The binder, a nanobody, covered a largely helical surface of a BolA-like protein, where nonpolar side chains lay among charged and polar ones and loops contributed lysines. Nothing was measured experimentally: all structures were computed, and each effect was judged from the predicted interface.

Target sequence: MSRIERIQEKLSVLKPHFQEIIDESYKHASHYDGIHSHIKIRIAAETLQGKSLIVSHRTINNLLADEFNSGLHALSIEVI

Starting binder sequence: EVQLVESGGGLVQAGGSLRLSCVASGITVEDSLLAWYRQPPGNERDWVATILEDLTVYADSVKGRFTVSRDNAKNTLYLQMNSLEPEDTATYYCWDPWDNIWGQGTLVTVSS

Modelled complex:
């Protein structure tokens, strides 16, 4: 599975009614790349409603912890 | 006060099975987002599985071999581990990301 597909599968536990996973690796090509090394996630889910941004970010970062061990360099999260 | 206590670890032969327990207090397992992690000796913690309500997602390395379940009456989360391999050797932790509470861990050793 690709990184994008793995992220989609892991985020499904949150039952999002909206999610968008955006590859931003091209914005950092001057340093060095890896396919999908810089990812932005936009997500809306009832399971995150009422949680602080800190809690929501911690939840998503930990769902994706394996990706940071396998080449994800940066993750940006927007909770809608 | 949220507390998570893992148990059920031990020594098991490759190909064997083991069930881990995570007893919770201060939260209701039925309504909580909870995760299993493992830390192989000398390595970082690796994600294993996450459960919320009726949905569970698994790391690729354990998919099809490990199953998360709950006993709501005992407020307990389980990890059923089948077809164990030496690479599954680790200290296993349950984690409550919403409260940022970890259990103390339970050691699983898989011998060949």
């Amino acid at each position: 599975m690709s990184r994008i597909e793995r992220i989609q599968e892991k985020l499904s536990v949150l039952k999002p009614h909206f999610q968008e996973i955006i590859d931003e690796s091209y914005k950092h090509a001057s340093h060095y790349d890896g396919i999908h090394s810089h990812i932005k996630i936009r997500i809306a889910a009832e399971t995150l409603q009422g949680k602080s941004l800190i809690v929501s970010h911690r939840t998503i970062n930990n769902l994706l912890a394996d990706e940071f061990n396998s080449g994800l360099h940066a993750l940006s999260i927007e909770v809608i | 006060e949220v507390q998570l206590v893992e148990s059920g670890g031990g020594l098991v032969q490759a190909g064997g099975s083991l069930r881990l327990s995570c007893v919770a207090s201060g939260i209701t397992v039925e309504d909580s987002l909870l995760a299993w992690y493992r830390q192989p000796p000398g390595n970082e913690r690796d994600w294993v599985a996450t459960i919320l309500e009726d949905l569970t997602v698994y790391a690729d390395s354990v998919k099809g071999r490990f199953t998360v379940s709950r006993d709501n009456a005992k407020n307990t989360l389980y990890l059923q581990m089948n077809s164990l391999e030496p690479e599954d050797t680790a200290t296993y932790y349950c984690w409550d990301p919403w409260d940022n509470i970890w259990g103390q861990g339970t050691l699983v050793t898989v011998s060949s």

Residues were numbered sequentially along each chain, rather than by an antibody scheme. Replacements always refer to the binder, and each mutant was made from and compared with the current lead, initially the starting design.

## Mutant 1

In p.Leu55Val + p.Asp99Glu, the original CDR2 leucine had rested against target Val13 and Lys15, while the CDR3 aspartate had no lasting partner. The binder was expected to bind more tightly, and this mutant became the current lead. Binder Val55 kept only target Val13 and binder Glu99 remained unengaged, so the contacts did not explain the gain.

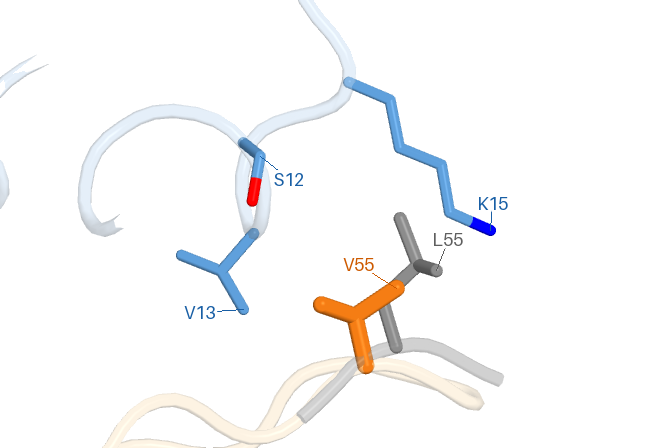
Replacement p.Leu55Val near target Val13 and Lys15, with the old side chain gray, the new one orange and target residues blue. Here and below, any dashes link polar atoms that lie close in one sampled model; some don't hold up in repeat predictions, and the text doesn't count them.

## Mutant 2

The set p.Leu33Asn + p.Ile51Leu + p.Val57Ile + p.Tyr58Gly altered a CDR2 valine lying against target Lys10 and Val13, plus three CDR1 and CDR2 residues that only grazed the target. Much of the predicted affinity was lost. No reliable binding arrangement emerged; removing a leucine and an aromatic ring may have weakened the loops' support.

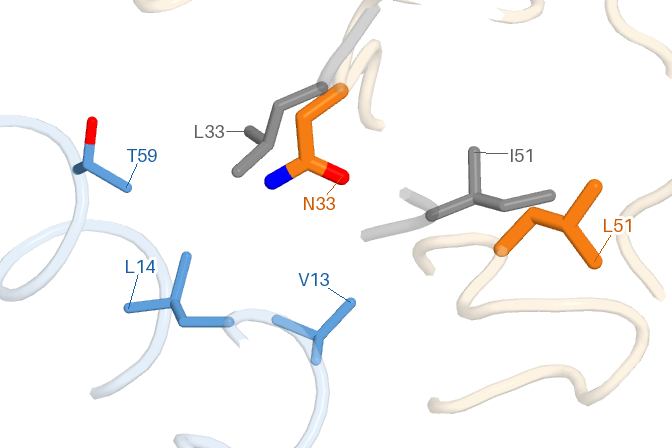
Replacements p.Leu33Asn and p.Ile51Leu, overlaid on the lead's pose near target Val13, Leu14 and Thr59.

## Mutant 3

Replacement p.Pro97Val removed a CDR3 proline whose backbone hydrogen-bonded to target Arg58. The modelled hold on the target tightened, and the replacement was carried forward. Valine preserved that bond and added contact with target Arg58 and Asn62, while binder Leu33 and Trp47 reached target Thr59 and Ala65, respectively. The branched side chain probably fitted the helix more closely.

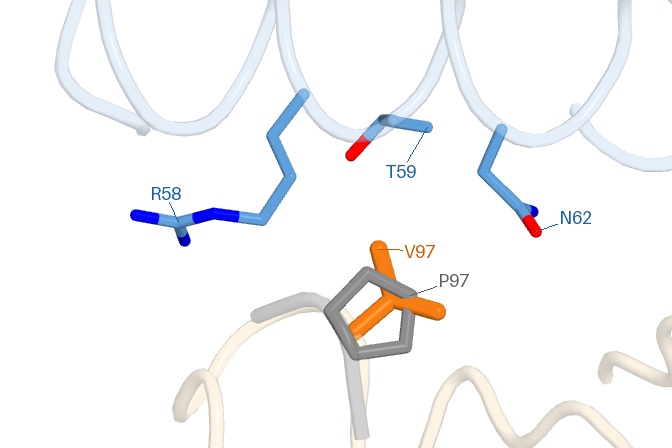
Replacement p.Pro97Val beside target Arg58, Thr59 and Asn62.

## Mutant 4

Before p.Leu33Pro + p.Glu53Asp + p.Val57Ala + p.Tyr58Gln, the leucine had met target Thr59, the glutamate had paired with target Lys15, the valine had covered target Lys10 and Val13, and the tyrosine had brushed Lys10. Predicted affinity was far lower than the current lead's. The salt bridge survived, but the binder shifted, its Pro33 disengaged and its Ala57 moved to target Glu9. Loss of nonpolar anchoring was a plausible cause.

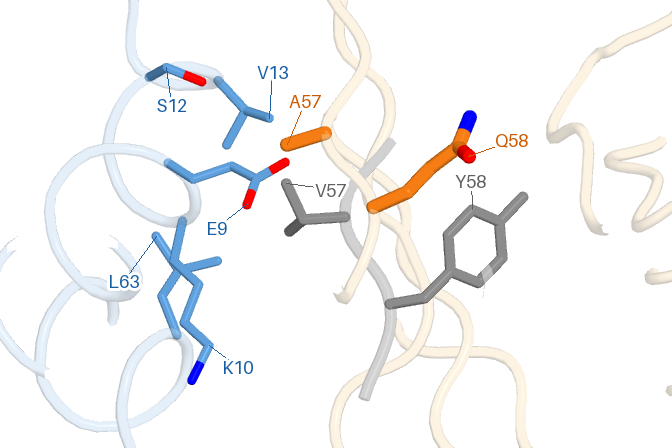
Replacements p.Val57Ala and p.Tyr58Gln near target Glu9, Lys10 and Val13.

## Mutant 5

The pair p.Glu53Leu + p.Asp54Tyr replaced two CDR2 acids, both salt-bridged to target Lys15. The binder was expected to bind less tightly. The leucine hardly reached the lysine and the tyrosine found no partner, suggesting that nothing compensated for the lost charge pairing.

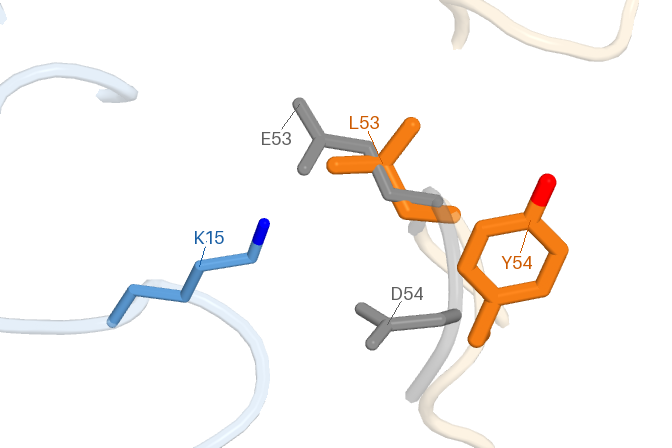
Replacements p.Glu53Leu and p.Asp54Tyr beside target Lys15.

## Mutant 6

Replacement p.Tyr58Phe removed the hydroxyl from a CDR2 ring at the fringe of target Lys10. Predicted affinity was essentially neither gained nor lost, and the lead was kept. Phenylalanine made the same marginal contact, so the hydroxyl appeared dispensable.

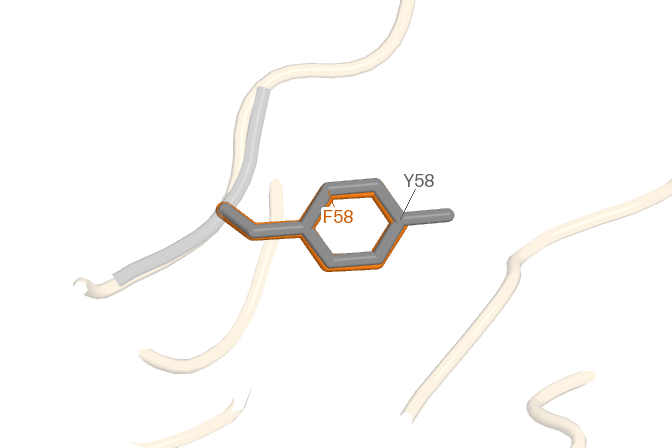
Replacement p.Tyr58Phe, with no target residue close enough to be drawn.

## Mutant 7

In p.Asp54Leu + p.Val55Leu + p.Val97Thr, the outgoing residues had contacted target Lys15, Val13, and the Arg58/Asn62 pair, respectively. The modelled hold loosened. Binder Leu54 formed no salt bridge, although its neighbour Leu55 reached target Lys15. The threonine kept the backbone bond but leaned toward target Thr59, and binder Thr50 lost a hydrogen bond to target Asn62. Weaker contact around that asparagine may have contributed.

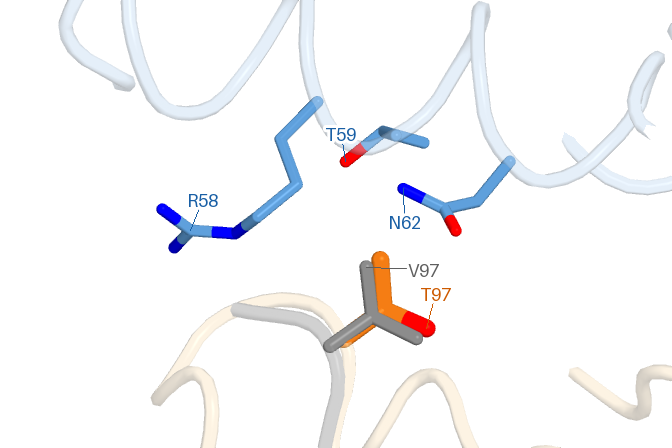
Replacement p.Val97Thr near target Arg58, Thr59 and Asn62.

## Mutant 8

The set p.Thr50Ile + p.Leu52Tyr + p.Glu53Gly + p.Ala59Asp changed four CDR2 residues. The threonine had bonded to target Asn62 and touched Leu63, the leucine had met target Val13 and Thr47, the glutamate had paired with target Lys15, and the alanine had skimmed target Asp66. Predicted affinity was lower than the current lead's. Isoleucine broadened the nonpolar contact, but target Asn62 lost its bonds to binder positions 37 and 50, glycine formed no salt bridge, and binder Asp60 approached the like-charged target Glu9. These polar costs probably outweighed the added packing.

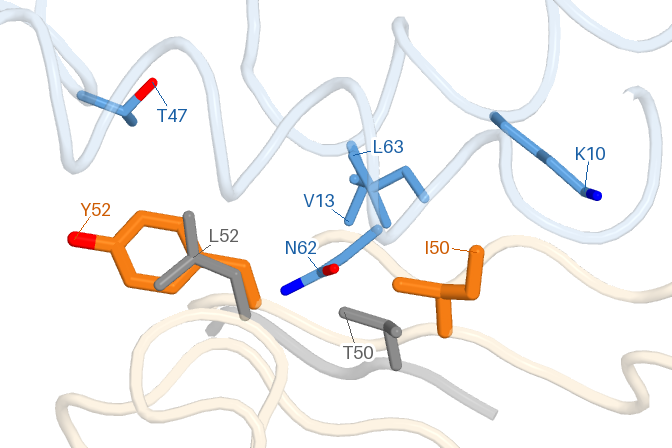
Replacements p.Thr50Ile and p.Leu52Tyr near target Val13, Thr47, Asn62 and Leu63.

## Mutant 9

Before p.Glu53Asp + p.Val55Leu + p.Asn100Asp, the glutamate had paired with target Lys15, the valine had touched target Val13, and the CDR3 asparagine had lain against target Arg58. The binder was expected to bind more tightly, and this became the current lead. The shorter acid at binder position 53 lost its bridge, but the restored leucine reached target Lys15 and binder Asp100 formed a salt bridge with target Arg58. That charge pair was a plausible, though not isolated, contributor.

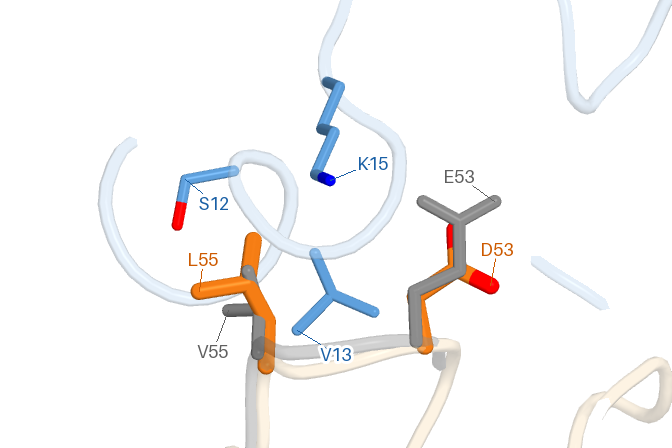
Replacements p.Val55Leu and p.Glu53Asp near target Val13 and Lys15.

## Mutant 10

The combination p.Leu55Val + p.Tyr58Phe + p.Asp100Trp altered the leucine on target Val13 and Lys15, the tyrosine bordering target Lys10, and the aspartate paired with target Arg58. Predicted affinity fell sharply. Valine kept both contacts, and tryptophan touched the arginine without a salt bridge. Binder Thr50 and Val57 lost target Asn62 and Lys10, respectively, suggesting that the added bulk was poorly accommodated in this setting.

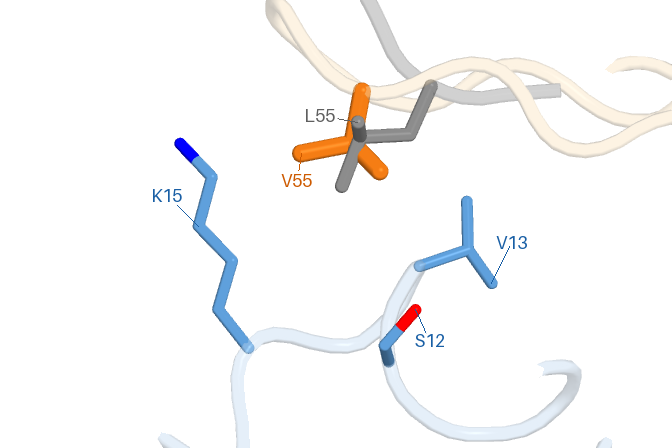
Replacement p.Leu55Val beside target Ser12, Val13 and Lys15.

## Mutant 11

The pair p.Leu52Phe + p.Asp100Trp put aromatic rings in place of the leucine touching target Val13 and Thr47 and the aspartate bridging to target Arg58. The modelled hold loosened greatly. Phenylalanine met target Lys15 and Thr47, and tryptophan met target Val55 and Arg58. The salt bridge disappeared, as did binder Trp47's contacts with target Ala65 and Asp66. Crowding was possible, since binder Trp95 also bordered that arginine.

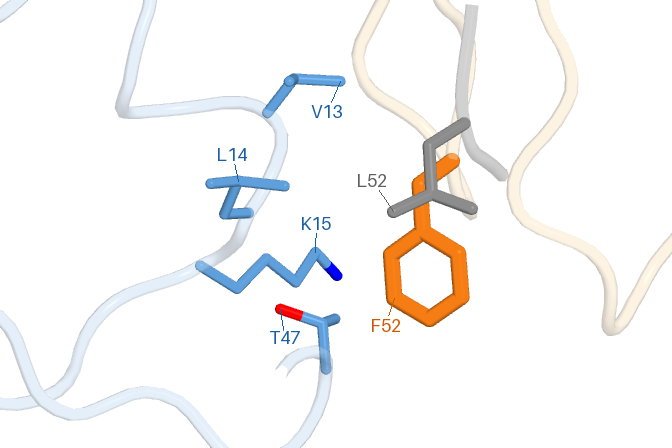
Replacement p.Leu52Phe near target Val13, Lys15 and Thr47.

## Mutant 12

The set p.Leu52Phe + p.Tyr58Phe + p.Trp95Asn + p.Asp100Trp repeated the preceding pair, changed the tyrosine bordering target Lys10, and replaced a CDR3 tryptophan lying against target Arg58 and Asn62. Predicted affinity was higher than the current lead's, and all four replacements were carried forward.

Binder Asn95 made no lasting contact, while Trp100 lay against target Arg58. Binder Leu33, Trp47 and Thr50 gained target Leu14, Leu63 and Val13, respectively, although Thr50 lost its hydrogen bond. Comparison with mutants 10 and 11 suggested that a tryptophan at binder position 100 fitted once the one at 95 was gone, but p.Trp95Asn was never tested alone.

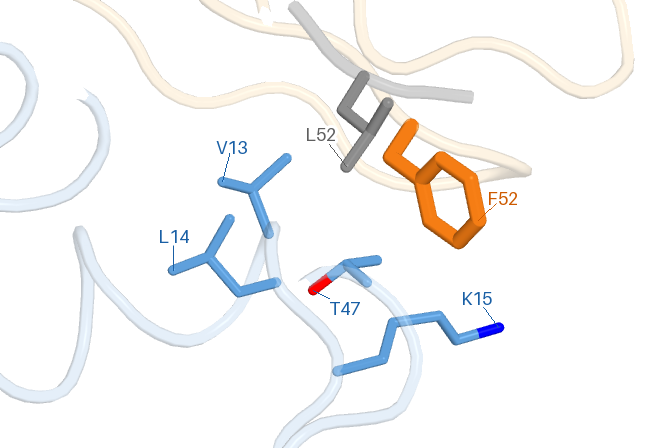
Replacement p.Leu52Phe beside target Leu14, Lys15 and Thr47.

## Mutant 13

Replacement p.Val57Tyr enlarged the CDR2 residue seated on target Lys10 and Val13. The binder was expected to bind much less tightly. Tyrosine kept both contacts and added hydrogen bonds to the target backbone at Glu9 and Val13. However, binder Trp47 lost target Lys10 and Leu63, and binder Leu33 lost target Leu14. The ring probably pushed these neighbours away from the surface.

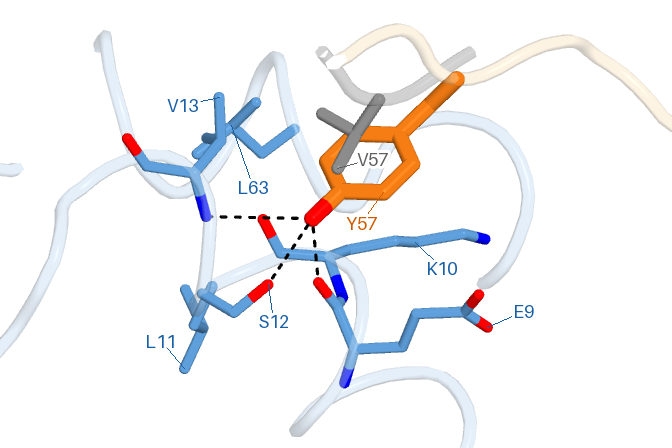
Replacement p.Val57Tyr near target Glu9, Lys10, Val13 and Leu63.

## Mutant 14

Before p.Phe52Leu + p.Val57Leu + p.Trp98Phe + p.Trp100Asn, the phenylalanine had met target Lys15 and Thr47, and the valine target Lys10 and Val13. The first tryptophan had touched target Thr47 and Lys51, bonding to the former's backbone, and the second target Arg58. A large loss of affinity was predicted. All four new residues made contact, but the bond to target Thr47 vanished and binder Leu33 and Trp47 lost target Leu14 and Leu63. Nonpolar packing again seemed disturbed, with no single cause identifiable.

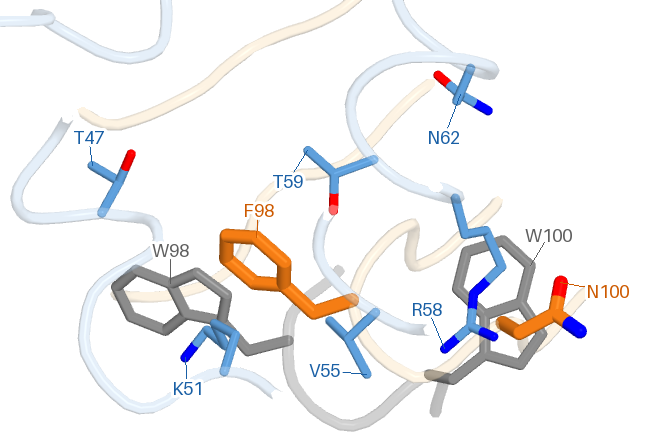
Replacements p.Trp98Phe and p.Trp100Asn near target Thr47, Lys51, Arg58 and Thr59.

## Mutant 15

In p.Phe52Tyr + p.Asp53Asn + p.Thr56Asn, the old ring had touched target Lys15 and Thr47, the aspartate had regained its bridge to that lysine, and the threonine had grazed target Val13. The modelled hold was about unchanged, and the lead was retained. Both salt bridges to target Lys15 disappeared, but tyrosine kept the ring contacts and hydrogen-bonded to target Glu46, perhaps offsetting the loss.

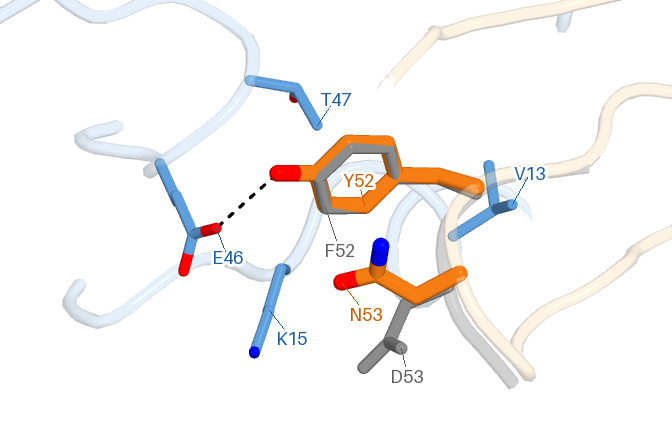
Replacements p.Phe52Tyr and p.Asp53Asn near target Lys15, Glu46 and Thr47.

## Mutant 16

Replacement p.Thr56Ala trimmed a CDR2 residue only lightly touching target Val13. Predicted affinity was similar to the current lead's, which stayed in place. Alanine remained peripheral, and binder Asp54 lost its bridge to target Lys15, suggesting that neither the hydroxyl nor that bridge was essential.

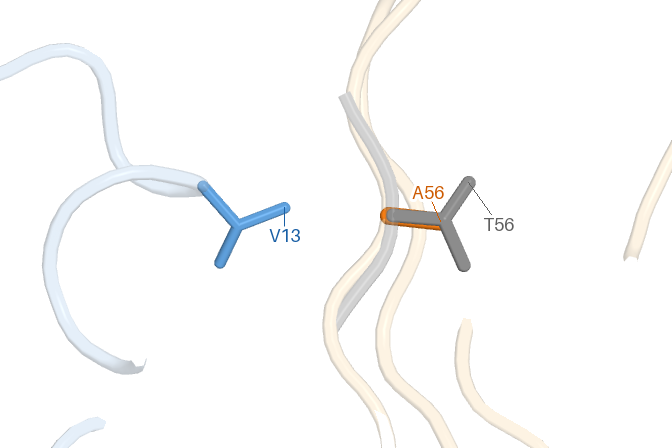
Replacement p.Thr56Ala beside target Val13.

## Mutant 17

The pair p.Phe52Val + p.Leu55Tyr changed two residues flanking target Lys15, which also touched target Thr47 and Val13, respectively. The binder was expected to bind far less tightly. Both new side chains contacted only target Val13, while binder Leu33 lost target Leu14 and binder Trp47 slid toward target Ala65 and Asp66. Moving the bulk within CDR2 apparently spoiled the fit.

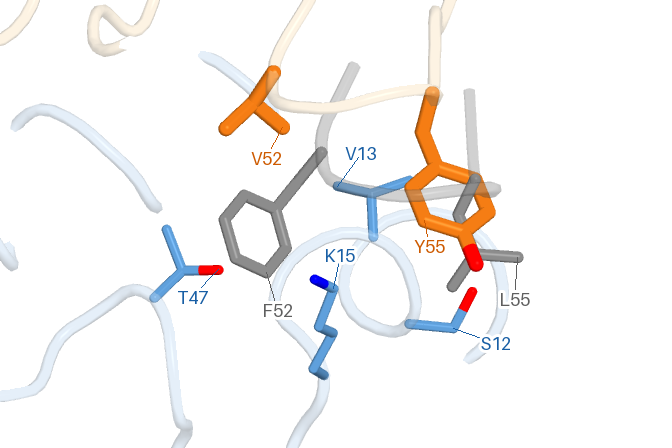
Replacements p.Phe52Val and p.Leu55Tyr near target Val13, Lys15 and Thr47.

## Mutant 18

In p.Asp54Leu + p.Ala59Gly + p.Val97Asp, the aspartate had paired with target Lys15, the alanine had skimmed target Asp66, and the valine had rested on target Thr59. Little affinity was predicted to be gained or lost, and the lead stood. Leucine made no lasting contact, but binder Asp97 bonded through its backbone to target Arg58 and binder Trp47 reached target Asn62, possibly balancing the losses.

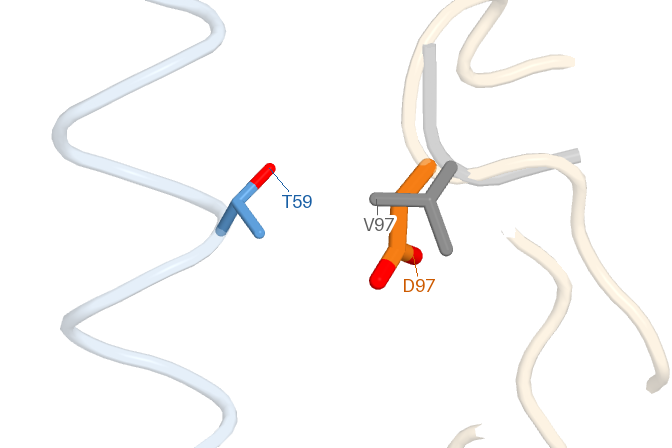
Replacement p.Val97Asp beside target Thr59.

## Mutant 19

Replacement p.Trp98Phe changed the CDR3 ring that touched target Thr47 and Lys51 and hydrogen-bonded to the Thr47 backbone. The modelled hold was essentially unchanged, and the replacement was not adopted. Phenylalanine could not donate that bond, but it also reached target Leu48 and Val55, and its backbone bonded to target Arg58. Either ring appeared to suit this site.

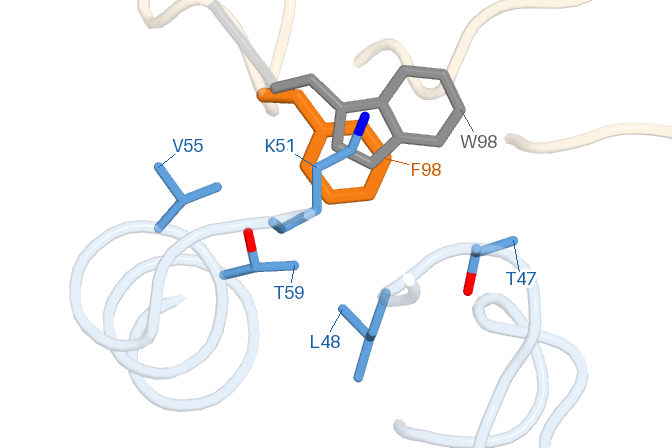
Replacement p.Trp98Phe among target Thr47, Leu48, Lys51 and Val55.

## Final design and preferences of the target

Mutant 12 was the best design overall, with a confidently modelled interface and far stronger predicted binding than the starting design. Its net changes were p.Leu52Phe + p.Glu53Asp + p.Tyr58Phe + p.Trp95Asn + p.Pro97Val + p.Asp99Glu + p.Asn100Trp.

Final binder sequence: EVQLVESGGGLVQAGGSLRLSCVASGITVEDSLLAWYRQPPGNERDWVATIFDDLTVFADSVKGRFTVSRDNAKNTLYLQMNSLEPEDTATYYCNDVWEWIWGQGTLVTVSS

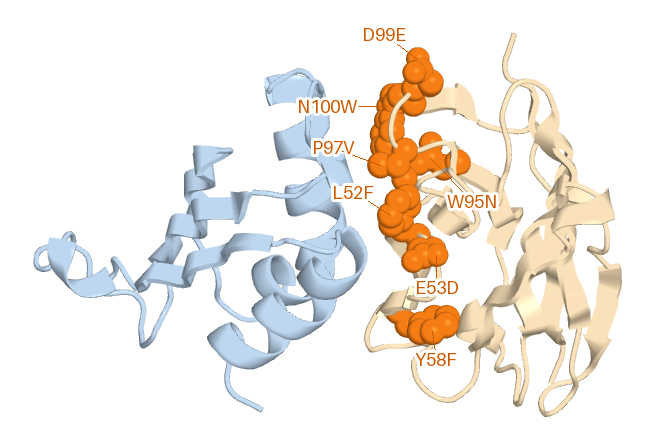
The whole final complex, with the target pale blue, the binder pale orange and side chains differing from the start as orange spheres.

The predictions favored close packing over target Lys10, Val13, Leu14 and Leu63, supplied by binder Leu33, Trp47, Thr50, Leu55 and a compact Val57. Around target Lys15, they favored an aromatic ring at binder position 52 in the final setting, with some nearby acidic character, although individual salt bridges were expendable. Binder framework residues Tyr37, Asp60 and Lys63 added polar links to target Asn62, Lys10 and Glu9, respectively.

In CDR3, the predictions favored valine over proline at position 97 and an aromatic ring at 98. Target Arg58 suited either binder Asp100 alongside Trp95, or Trp100 alongside Asn95. They argued against tryptophans at both 95 and 100, a bulky ring at 57, and extra hydrogen bonds gained at the expense of the surrounding nonpolar fit.